# Side-chain changes in a minibinder against a CheW-like domain-containing protein

The target is a CheW-like domain-containing protein from a BD1-7 clade bacterium.

Target sequence: MTQHLQQFLHVQCQQFDLLVPVSQIHEVVGSAAAGTQADQHTLRWRDETLPVMNLTAQLTGQADQQVGDYLILSGAEGNHNVAVGVSQVVNIESLAEDAFSEIPQLDFPFNDYFDKAYVHPQRQQCIYRLKDMTLLAEVGEPT

Starting binder sequence: MPRRFSMEQIERIMEEEPEFFRAFVEDLLGPMDANPGGFGYSPEDLEEIKRRLRELYREYERR

In silico complex, binder last:
Amino acid sequence: MTQHLQQFLHVQCQQFDLLVPVSQIHEVVGSAAAGTQADQHTLRWRDETLPVMNLTAQLTGQADQQVGDYLILSGAEGNHNVAVGVSQVVNIESLAEDAFSEIPQLDFPFNDYFDKAYVHPQRQQCIYRLKDMTLLAEVGEPT
Amino acid sequence: MPRRFSMEQIERIMEEEPEFFRAFVEDLLGPMDANPGGFGYSPEDLEEIKRRLRELYREYERR
Repeated sequence: MTQHLQQFLHVQCQQFDLLVPVSQIHEVVGSAAAGTQADQHTLRWRDETLPVMNLTAQLTGQADQQVGDYLILSGAEGNHNVAVGVSQVVNIESLAEDAFSEIPQLDFPFNDYFDKAYVHPQRQQCIYRLKDMTLLAEVGEPT
Repeated sequence: MPRRFSMEQIERIMEEEPEFFRAFVEDLLGPMDANPGGFGYSPEDLEEIKRRLRELYREYERR
């Protein structure tokens, strides 16, 4: 009966609002701070070269989407790290699991990225929770 | 397992979680219109999905 609040980083990818569990984030690296350590495909981070997944580009279908922030997450089974690019960081939300609704199977690539949705009670819009990348058997690399 | 758009699940959400239904359908119709190349759908599939969602949304509003 006791519910635990979990913290989420609220980020935006153009018009899409997303939640990323804070517990899954190793670091947030601003695009300006990354400078020449980042390009379209890789980010140098703590002596690692990480693949970049430009989430804004994936969701919008526009390859030239600029990254405002990189979220450093663990990849499949925790064997590597991935830099997930988003447009910007908004704030932190604290939510219990029962605040979420299941996303129906829509046969979208959308279901590859998100598992739950939260309807913000004042804004009346969906904010989507990013799937835990470590639980995906094979990280969805385009190719 | 091939992916499929499931209007049955959306109809169930309309009945069981109407607040989520409204927000979810409005969100899909907005972003899908703004980003027709996103989500990986062809333009033809996207228009059919939008047509089905608009019809369900009209039914929801009449209730």

All structures and binding outcomes described here are computed predictions, not measurements.

## The second helix and its flanking loops

Trial 1 changes binder phenylalanine 24 to lysine and asparagine 35 to histidine. In the starting design, the initial reference, Phe24 of the second helix lies against target Ile103, Pro104, Leu106, Cys126 and Tyr128, while loop residue Asn35 meets target Thr60. Predicted affinity falls, and the changes are dropped. The variant cannot be placed reliably. Burying a charge in a largely nonpolar patch is a likely cost, although the histidine may contribute.

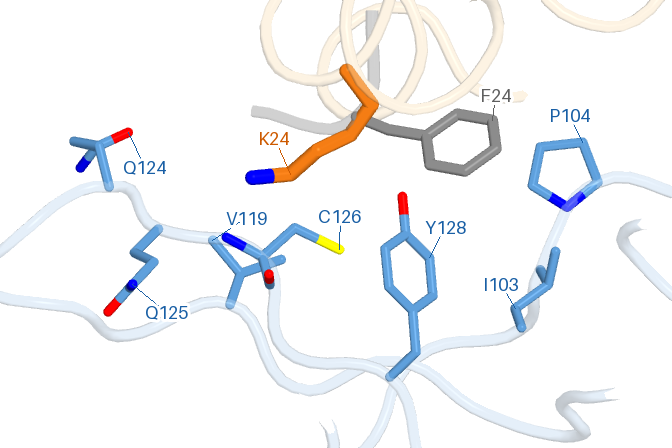
Binder phenylalanine 24 to lysine near target Pro104, Cys126 and Tyr128, with the old side chain gray, the new one orange and target residues blue. The close-ups each come from a single predicted structure, whose polar contacts are dashed; the description keeps to bonds found in a majority of the models.

Trial 2 changes arginine 3 to asparagine, phenylalanine 5 to methionine and phenylalanine 20 to glutamine. In the binder's N-terminal loop, Arg3 touches target Asp107 and forms a salt bridge with Asp112, and Phe5 contacts target Leu106. Phe20, in the second helix, covers target Ser101, Pro104, Ala117, Val119 and Cys126. The variant is predicted to bind more weakly and is discarded. Its pose is uncertain, but losing either the charge pair or the aromatic packing could be responsible.

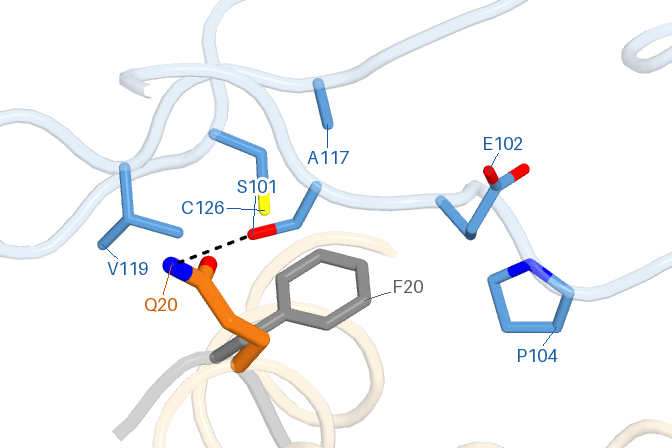
Binder phenylalanine 20 to glutamine, with target Pro104, Ala117, Val119 and Cys126.

Trial 3 changes both glutamate 17 and leucine 28 to methionine. Glu17, between the first two helices, hydrogen-bonds to target Ser101, and Leu28 of the second helix rests on target Phe108. The pair is expected to reduce affinity, so the reference stands. No dependable complex emerges to show whether the missing carboxylate or the more flexible side chain at 28 matters.

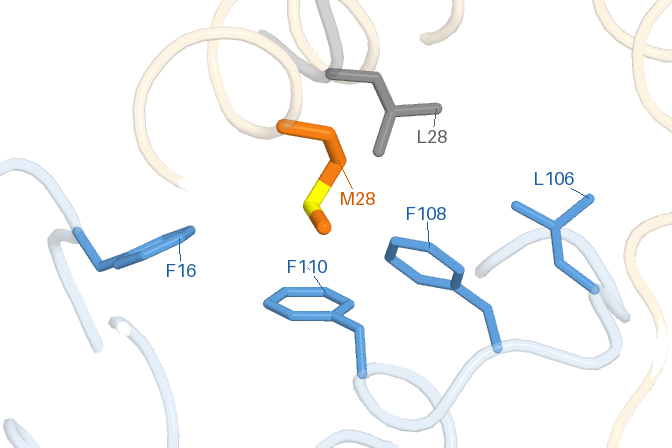
Binder leucine 28 to methionine, with target Phe16, Leu106, Phe108 and Phe110.

Trial 4 changes phenylalanine 20 to asparagine and leucine 28 to isoleucine, replacing the ring over target Ala117 and Val119 and the side chain against target Phe108. Predicted affinity decreases, and neither change is kept. The binding mode is unresolved. As in trial 2, a polar amide may substitute poorly for the ring, though neither trial isolates it.

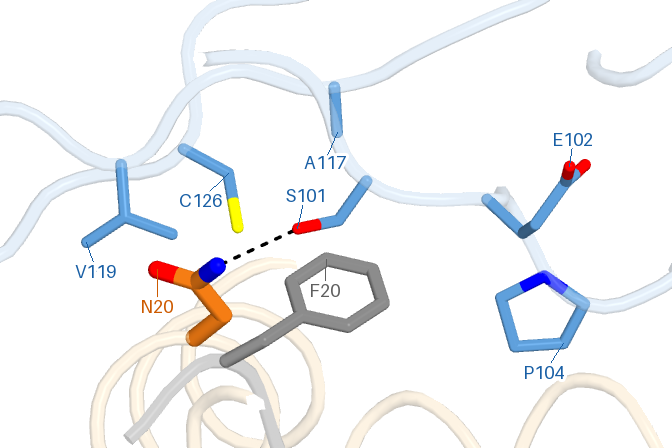
Binder phenylalanine 20 to asparagine, with target Ser101, Pro104, Ala117 and Val119.

## The N-terminal loop and first helix

Trial 5 changes arginine 4 to glycine and glycine 30 to arginine. The Arg4 backbone hydrogen-bonds to target Asp107, whereas Gly30, in the second helix, has no persistent partner. Predicted affinity rises, and the variant becomes the reference. Gly4 pairs backbone to backbone with target Leu106 and Asp107, Arg30 grazes target Gln15 and Gln125, and binder Ile10 leaves target Leu106. Glycine's flexibility may ease the backbone pairing, and arginine may stabilize the helix; either could explain the gain.

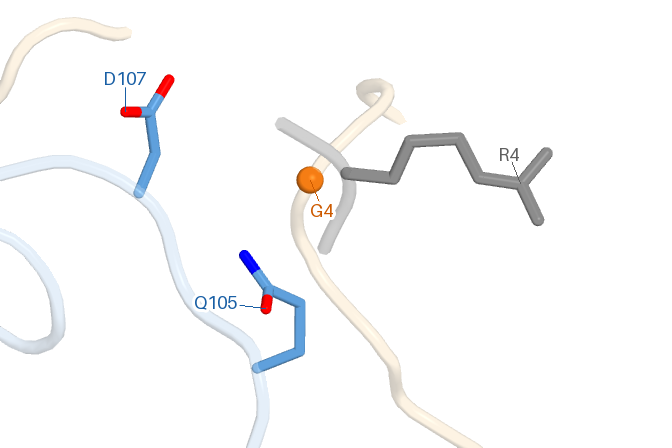
Binder arginine 4 to glycine, with target Gln105 and Asp107.

Trial 6 changes isoleucine 13 to arginine, where the first helix leans on target Pro104. The variant is expected to be a weaker binder and is set aside. No trustworthy pose results, but a long, charged side chain probably suits the proline ring less well than a compact aliphatic one.

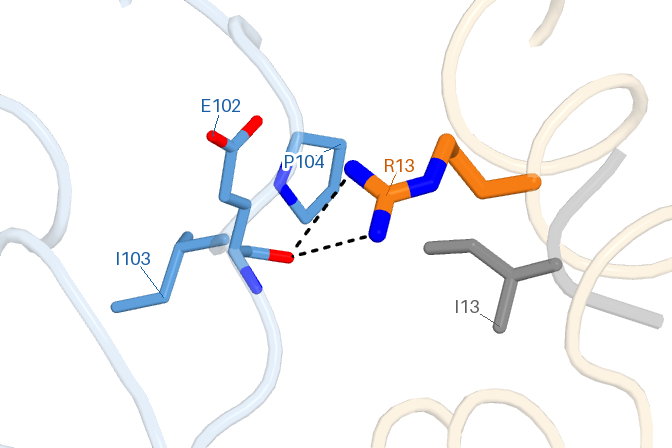
Binder isoleucine 13 to arginine, with target Glu102, Ile103 and Pro104.

Trial 7 changes glycine 4 to leucine, at the backbone pairing with target Leu106 and Asp107. Predicted affinity falls, so glycine stays. Leu4 only brushes target residues 105 to 107, and the pairing disappears. Binder Asn35 and Tyr41 also lose contacts, while Phe20, Phe24 and Phe39 gain some. The pairing seems to need a backbone geometry that glycine reaches more easily than leucine or arginine.

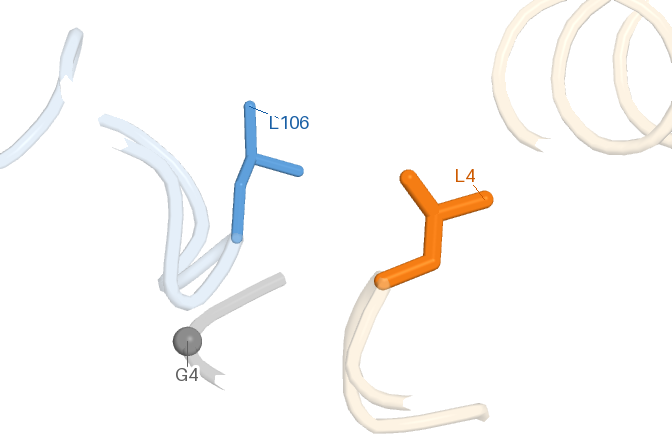
Binder glycine 4 to leucine near target Leu106, with the old binder superimposed on the new pose.

## The loop after the second helix and the helix's near end

Trial 8 changes arginine 22 to serine and phenylalanine 39 to tryptophan. Helical Arg22 hydrogen-bonds to target Gln124, and loop residue Phe39 skims target Phe108, Pro109 and Phe110. Predicted affinity is essentially unchanged, and the reference is retained. Trp39 settles against target Phe110, but Ser22 makes no lasting contact. These effects, with mixed gains and losses elsewhere, may cancel.

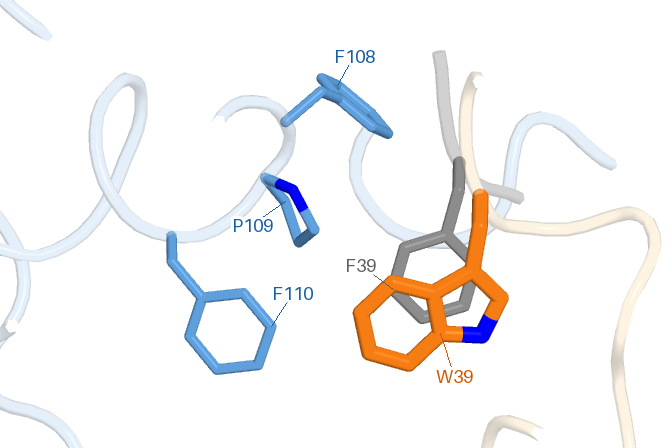
Binder phenylalanine 39 to tryptophan, with target Phe108, Pro109 and Phe110.

Trial 9 changes the same lightly engaged phenylalanine 39 to methionine. The variant is predicted to bind about as tightly as the reference and is not adopted. Met39 also reaches target Phe110, while binder Gln9 loses its packing against target Gln105. Position 39 appears to tolerate various large hydrophobic residues.

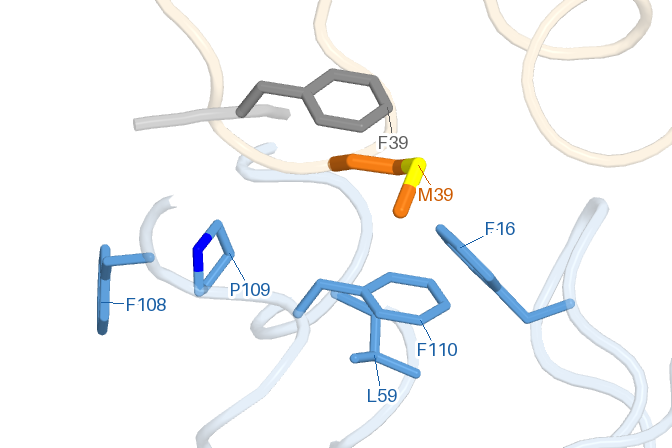
Binder phenylalanine 39 to methionine, with target Phe16, Leu59 and Phe108 to Phe110.

Trial 10 changes glutamate 19 to tyrosine, phenylalanine 20 to lysine and aspartate 27 to leucine, all in the second helix. Glu19 grazes target Val119, Phe20 covers the patch around target Ala117, and Asp27 lies against target Tyr128 and hydrogen-bonds to it. Predicted affinity falls sharply, and all are dropped. The complex is poorly defined. Plausible costs are a charge on the nonpolar patch and a leucine side chain that cannot hydrogen-bond to Tyr128.

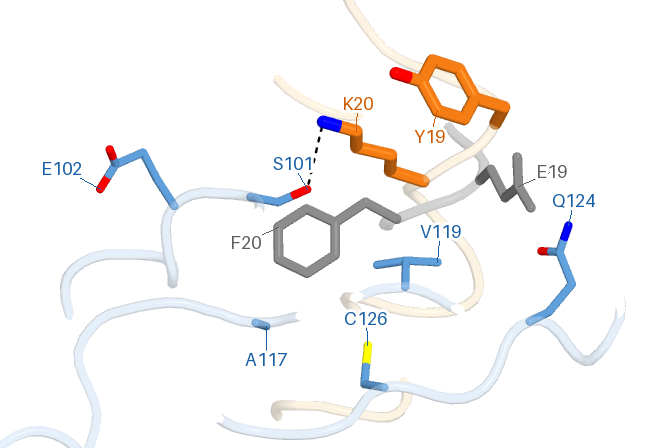
Binder phenylalanine 20 to lysine and glutamate 19 to tyrosine, with target Ala117, Val119, Gln124 and Cys126.

Trial 11 changes glutamate 17 to leucine, arginine 22 to glutamine and tyrosine 41 to alanine. The first two hydrogen-bond to target Ser101 and Gln124, respectively, and loop residue Tyr41 rests on target Asp107. The variant is expected to be a much weaker binder and is discarded. It has no reliable placement. Since Arg22 is replaced without net cost in trial 8, the other changes are likelier causes.

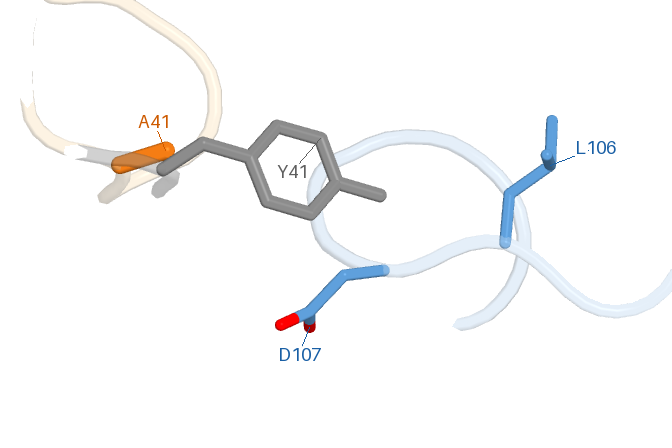
Binder tyrosine 41 to alanine near target Leu106 and Asp107, with the variant superimposed on the earlier design's pose.

Trial 12 changes glutamate 17 to threonine and glycine 38 to tryptophan. Glu17 bonds to target Ser101, and loop residue Gly38 lies just within reach of target Leu59, Thr60 and Phe108. Predicted affinity decreases, leaving the reference in place. Trp38 packs against target Leu59, Thr60 and Pro109, but Thr17 is disengaged and binder Phe24 loses target Cys126. The missing hydrogen bond, the bulky indole or both may outweigh the new packing.

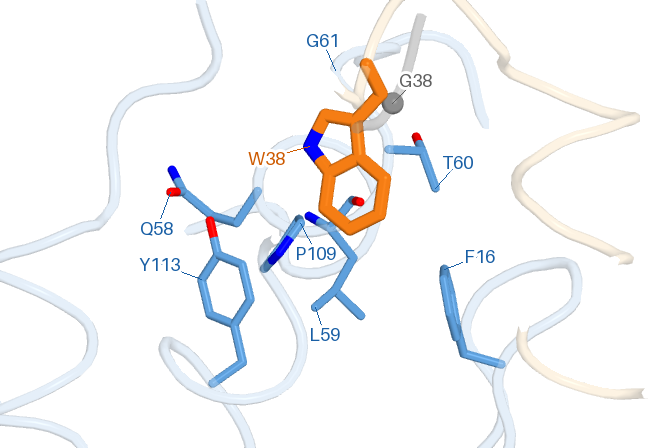
Binder glycine 38 to tryptophan, with target Phe16, Leu59, Thr60 and Pro109.

## The surfaces around target Pro104 and Phe16

Trial 13 changes phenylalanine 24 to leucine. In the reference, the ring contacts target Pro104, Leu106, Phe110, Cys126 and Tyr128. The change is expected to enhance affinity greatly and is carried forward. Leu24 retains only Pro104 and Cys126, binder Leu28 gains target Leu106, and binder Asn35 loses its bond to the target Thr60 backbone. These contacts do not explain so large a gain; perhaps a smaller residue that remains nonpolar lets the helix seat better.

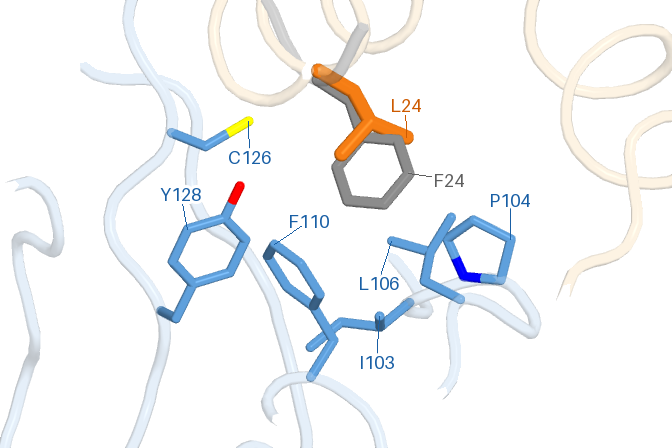
Binder phenylalanine 24 to leucine, with target Pro104, Leu106, Phe110, Cys126 and Tyr128.

Trial 14 changes isoleucine 13 to leucine, proline 31 to isoleucine and tyrosine 41 to tryptophan. Ile13 touches target Pro104, Pro31 touches target Gln15, and Tyr41 now hydrogen-bonds to the target Leu106 backbone. Predicted affinity increases, and all three enter the reference. Leu13 keeps Pro104, Ile31 spans target Gln15, Phe16 and Phe110, and Trp41 lies on target Asp107. Binder Arg30 and Asn35 gain bonds to the target backbone at Gln15 and Thr60. Replacing proline may regularize the second helix and bury more aromatic surface, but its share is not isolated.

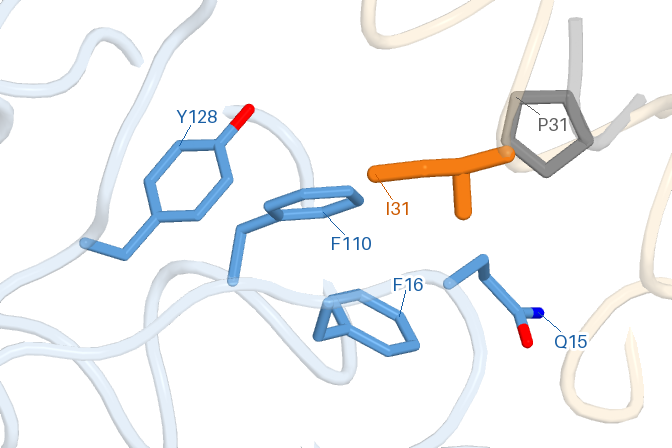
Binder proline 31 to isoleucine, with target Gln15, Phe16, Phe110 and Tyr128.

Trial 15 changes isoleucine 10 to tyrosine, where the first helix again contacts target Leu106. The variant is predicted to bind far more weakly, so isoleucine stays. Tyr10 packs against target Pro104 and Leu106 and bonds to the Pro104 backbone, yet binder Gly4 loses its backbone pairing and Gln9 its bond to target Gln105. The larger ring probably displaces the binder's N-terminal segment.

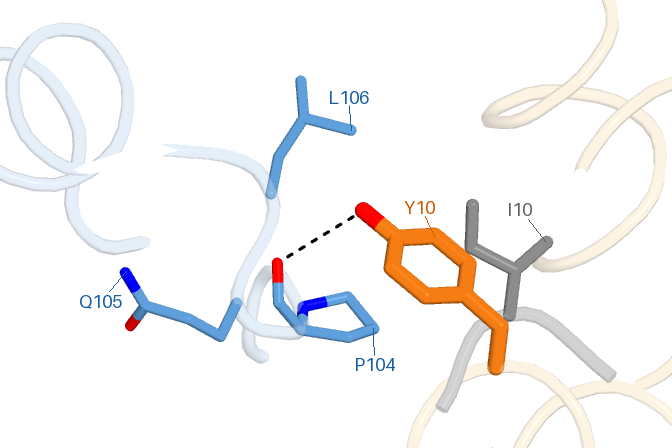
Binder isoleucine 10 to tyrosine, with target Pro104, Gln105 and Leu106.

Trial 16 changes glycine 38 to isoleucine, at a loop position that now lacks any consistent target contact. Predicted affinity rises, and the change is kept. Ile38 meets target Phe16 and Pro109. Binder Leu24 and Phe39 gain packing against target Leu106 and Phe110, respectively, and Trp41 bonds to target Asp107, although binder Gln9 and Asp27 lose some contacts. A branched side chain seems to fill a nonpolar gap, possibly fitting better than the tryptophan of trial 12.

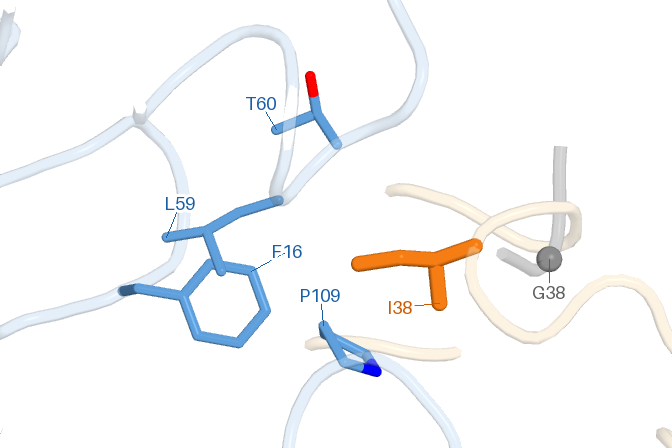
Binder glycine 38 to isoleucine, with target Phe16, Leu59, Thr60 and Pro109.

## The whole interface

The trial 16 design is the best overall and is predicted to bind far more tightly than the start. Its new residues are Gly4, Leu13, Leu24, Arg30, Ile31, Ile38 and Trp41.

Final binder sequence: MPRGFSMEQIERLMEEEPEFFRALVEDLLRIMDANPGIFGWSPEDLEEIKRRLRELYREYERR

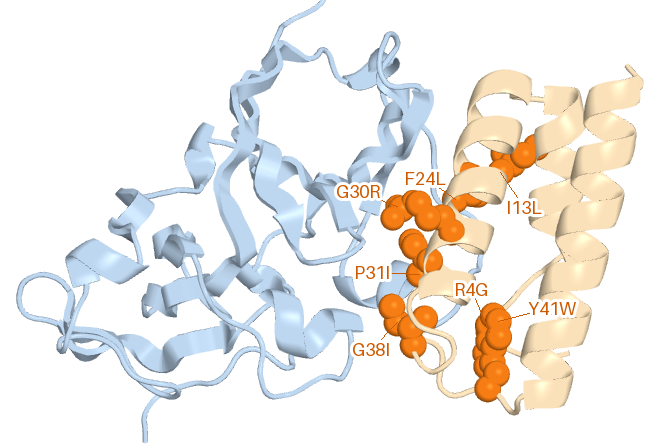
The final complex, with the target pale blue, the binder pale orange and side chains that differ from the start as orange spheres.

The predictions favor a nonpolar face on the binder's second helix: phenylalanine at 20 over target Ala117 and Val119, leucine rather than phenylalanine at 24 against target Pro104, Leu106 and Cys126, and aliphatic residues at 28 and 31. Isoleucine at 38 extends this surface to target Phe16 and Pro109, while 39 accepts several large hydrophobic residues. They also favor glycine at 4, paired with the target backbone at Leu106 and Asp107, and compact aliphatic residues at 10 and 13.

The favored design keeps hydrogen bonds from binder Glu17, Asp27 and Trp41 to target Ser101, Tyr128 and Asp107, respectively, though none of these positions is tested alone. The predictions disfavor leucine at 4, tyrosine at 10 and arginine at 13 and, less directly, polar or charged residues at 20 and 24. Added bulk appears worthwhile only where it fills a gap and leaves the backbone pairing intact.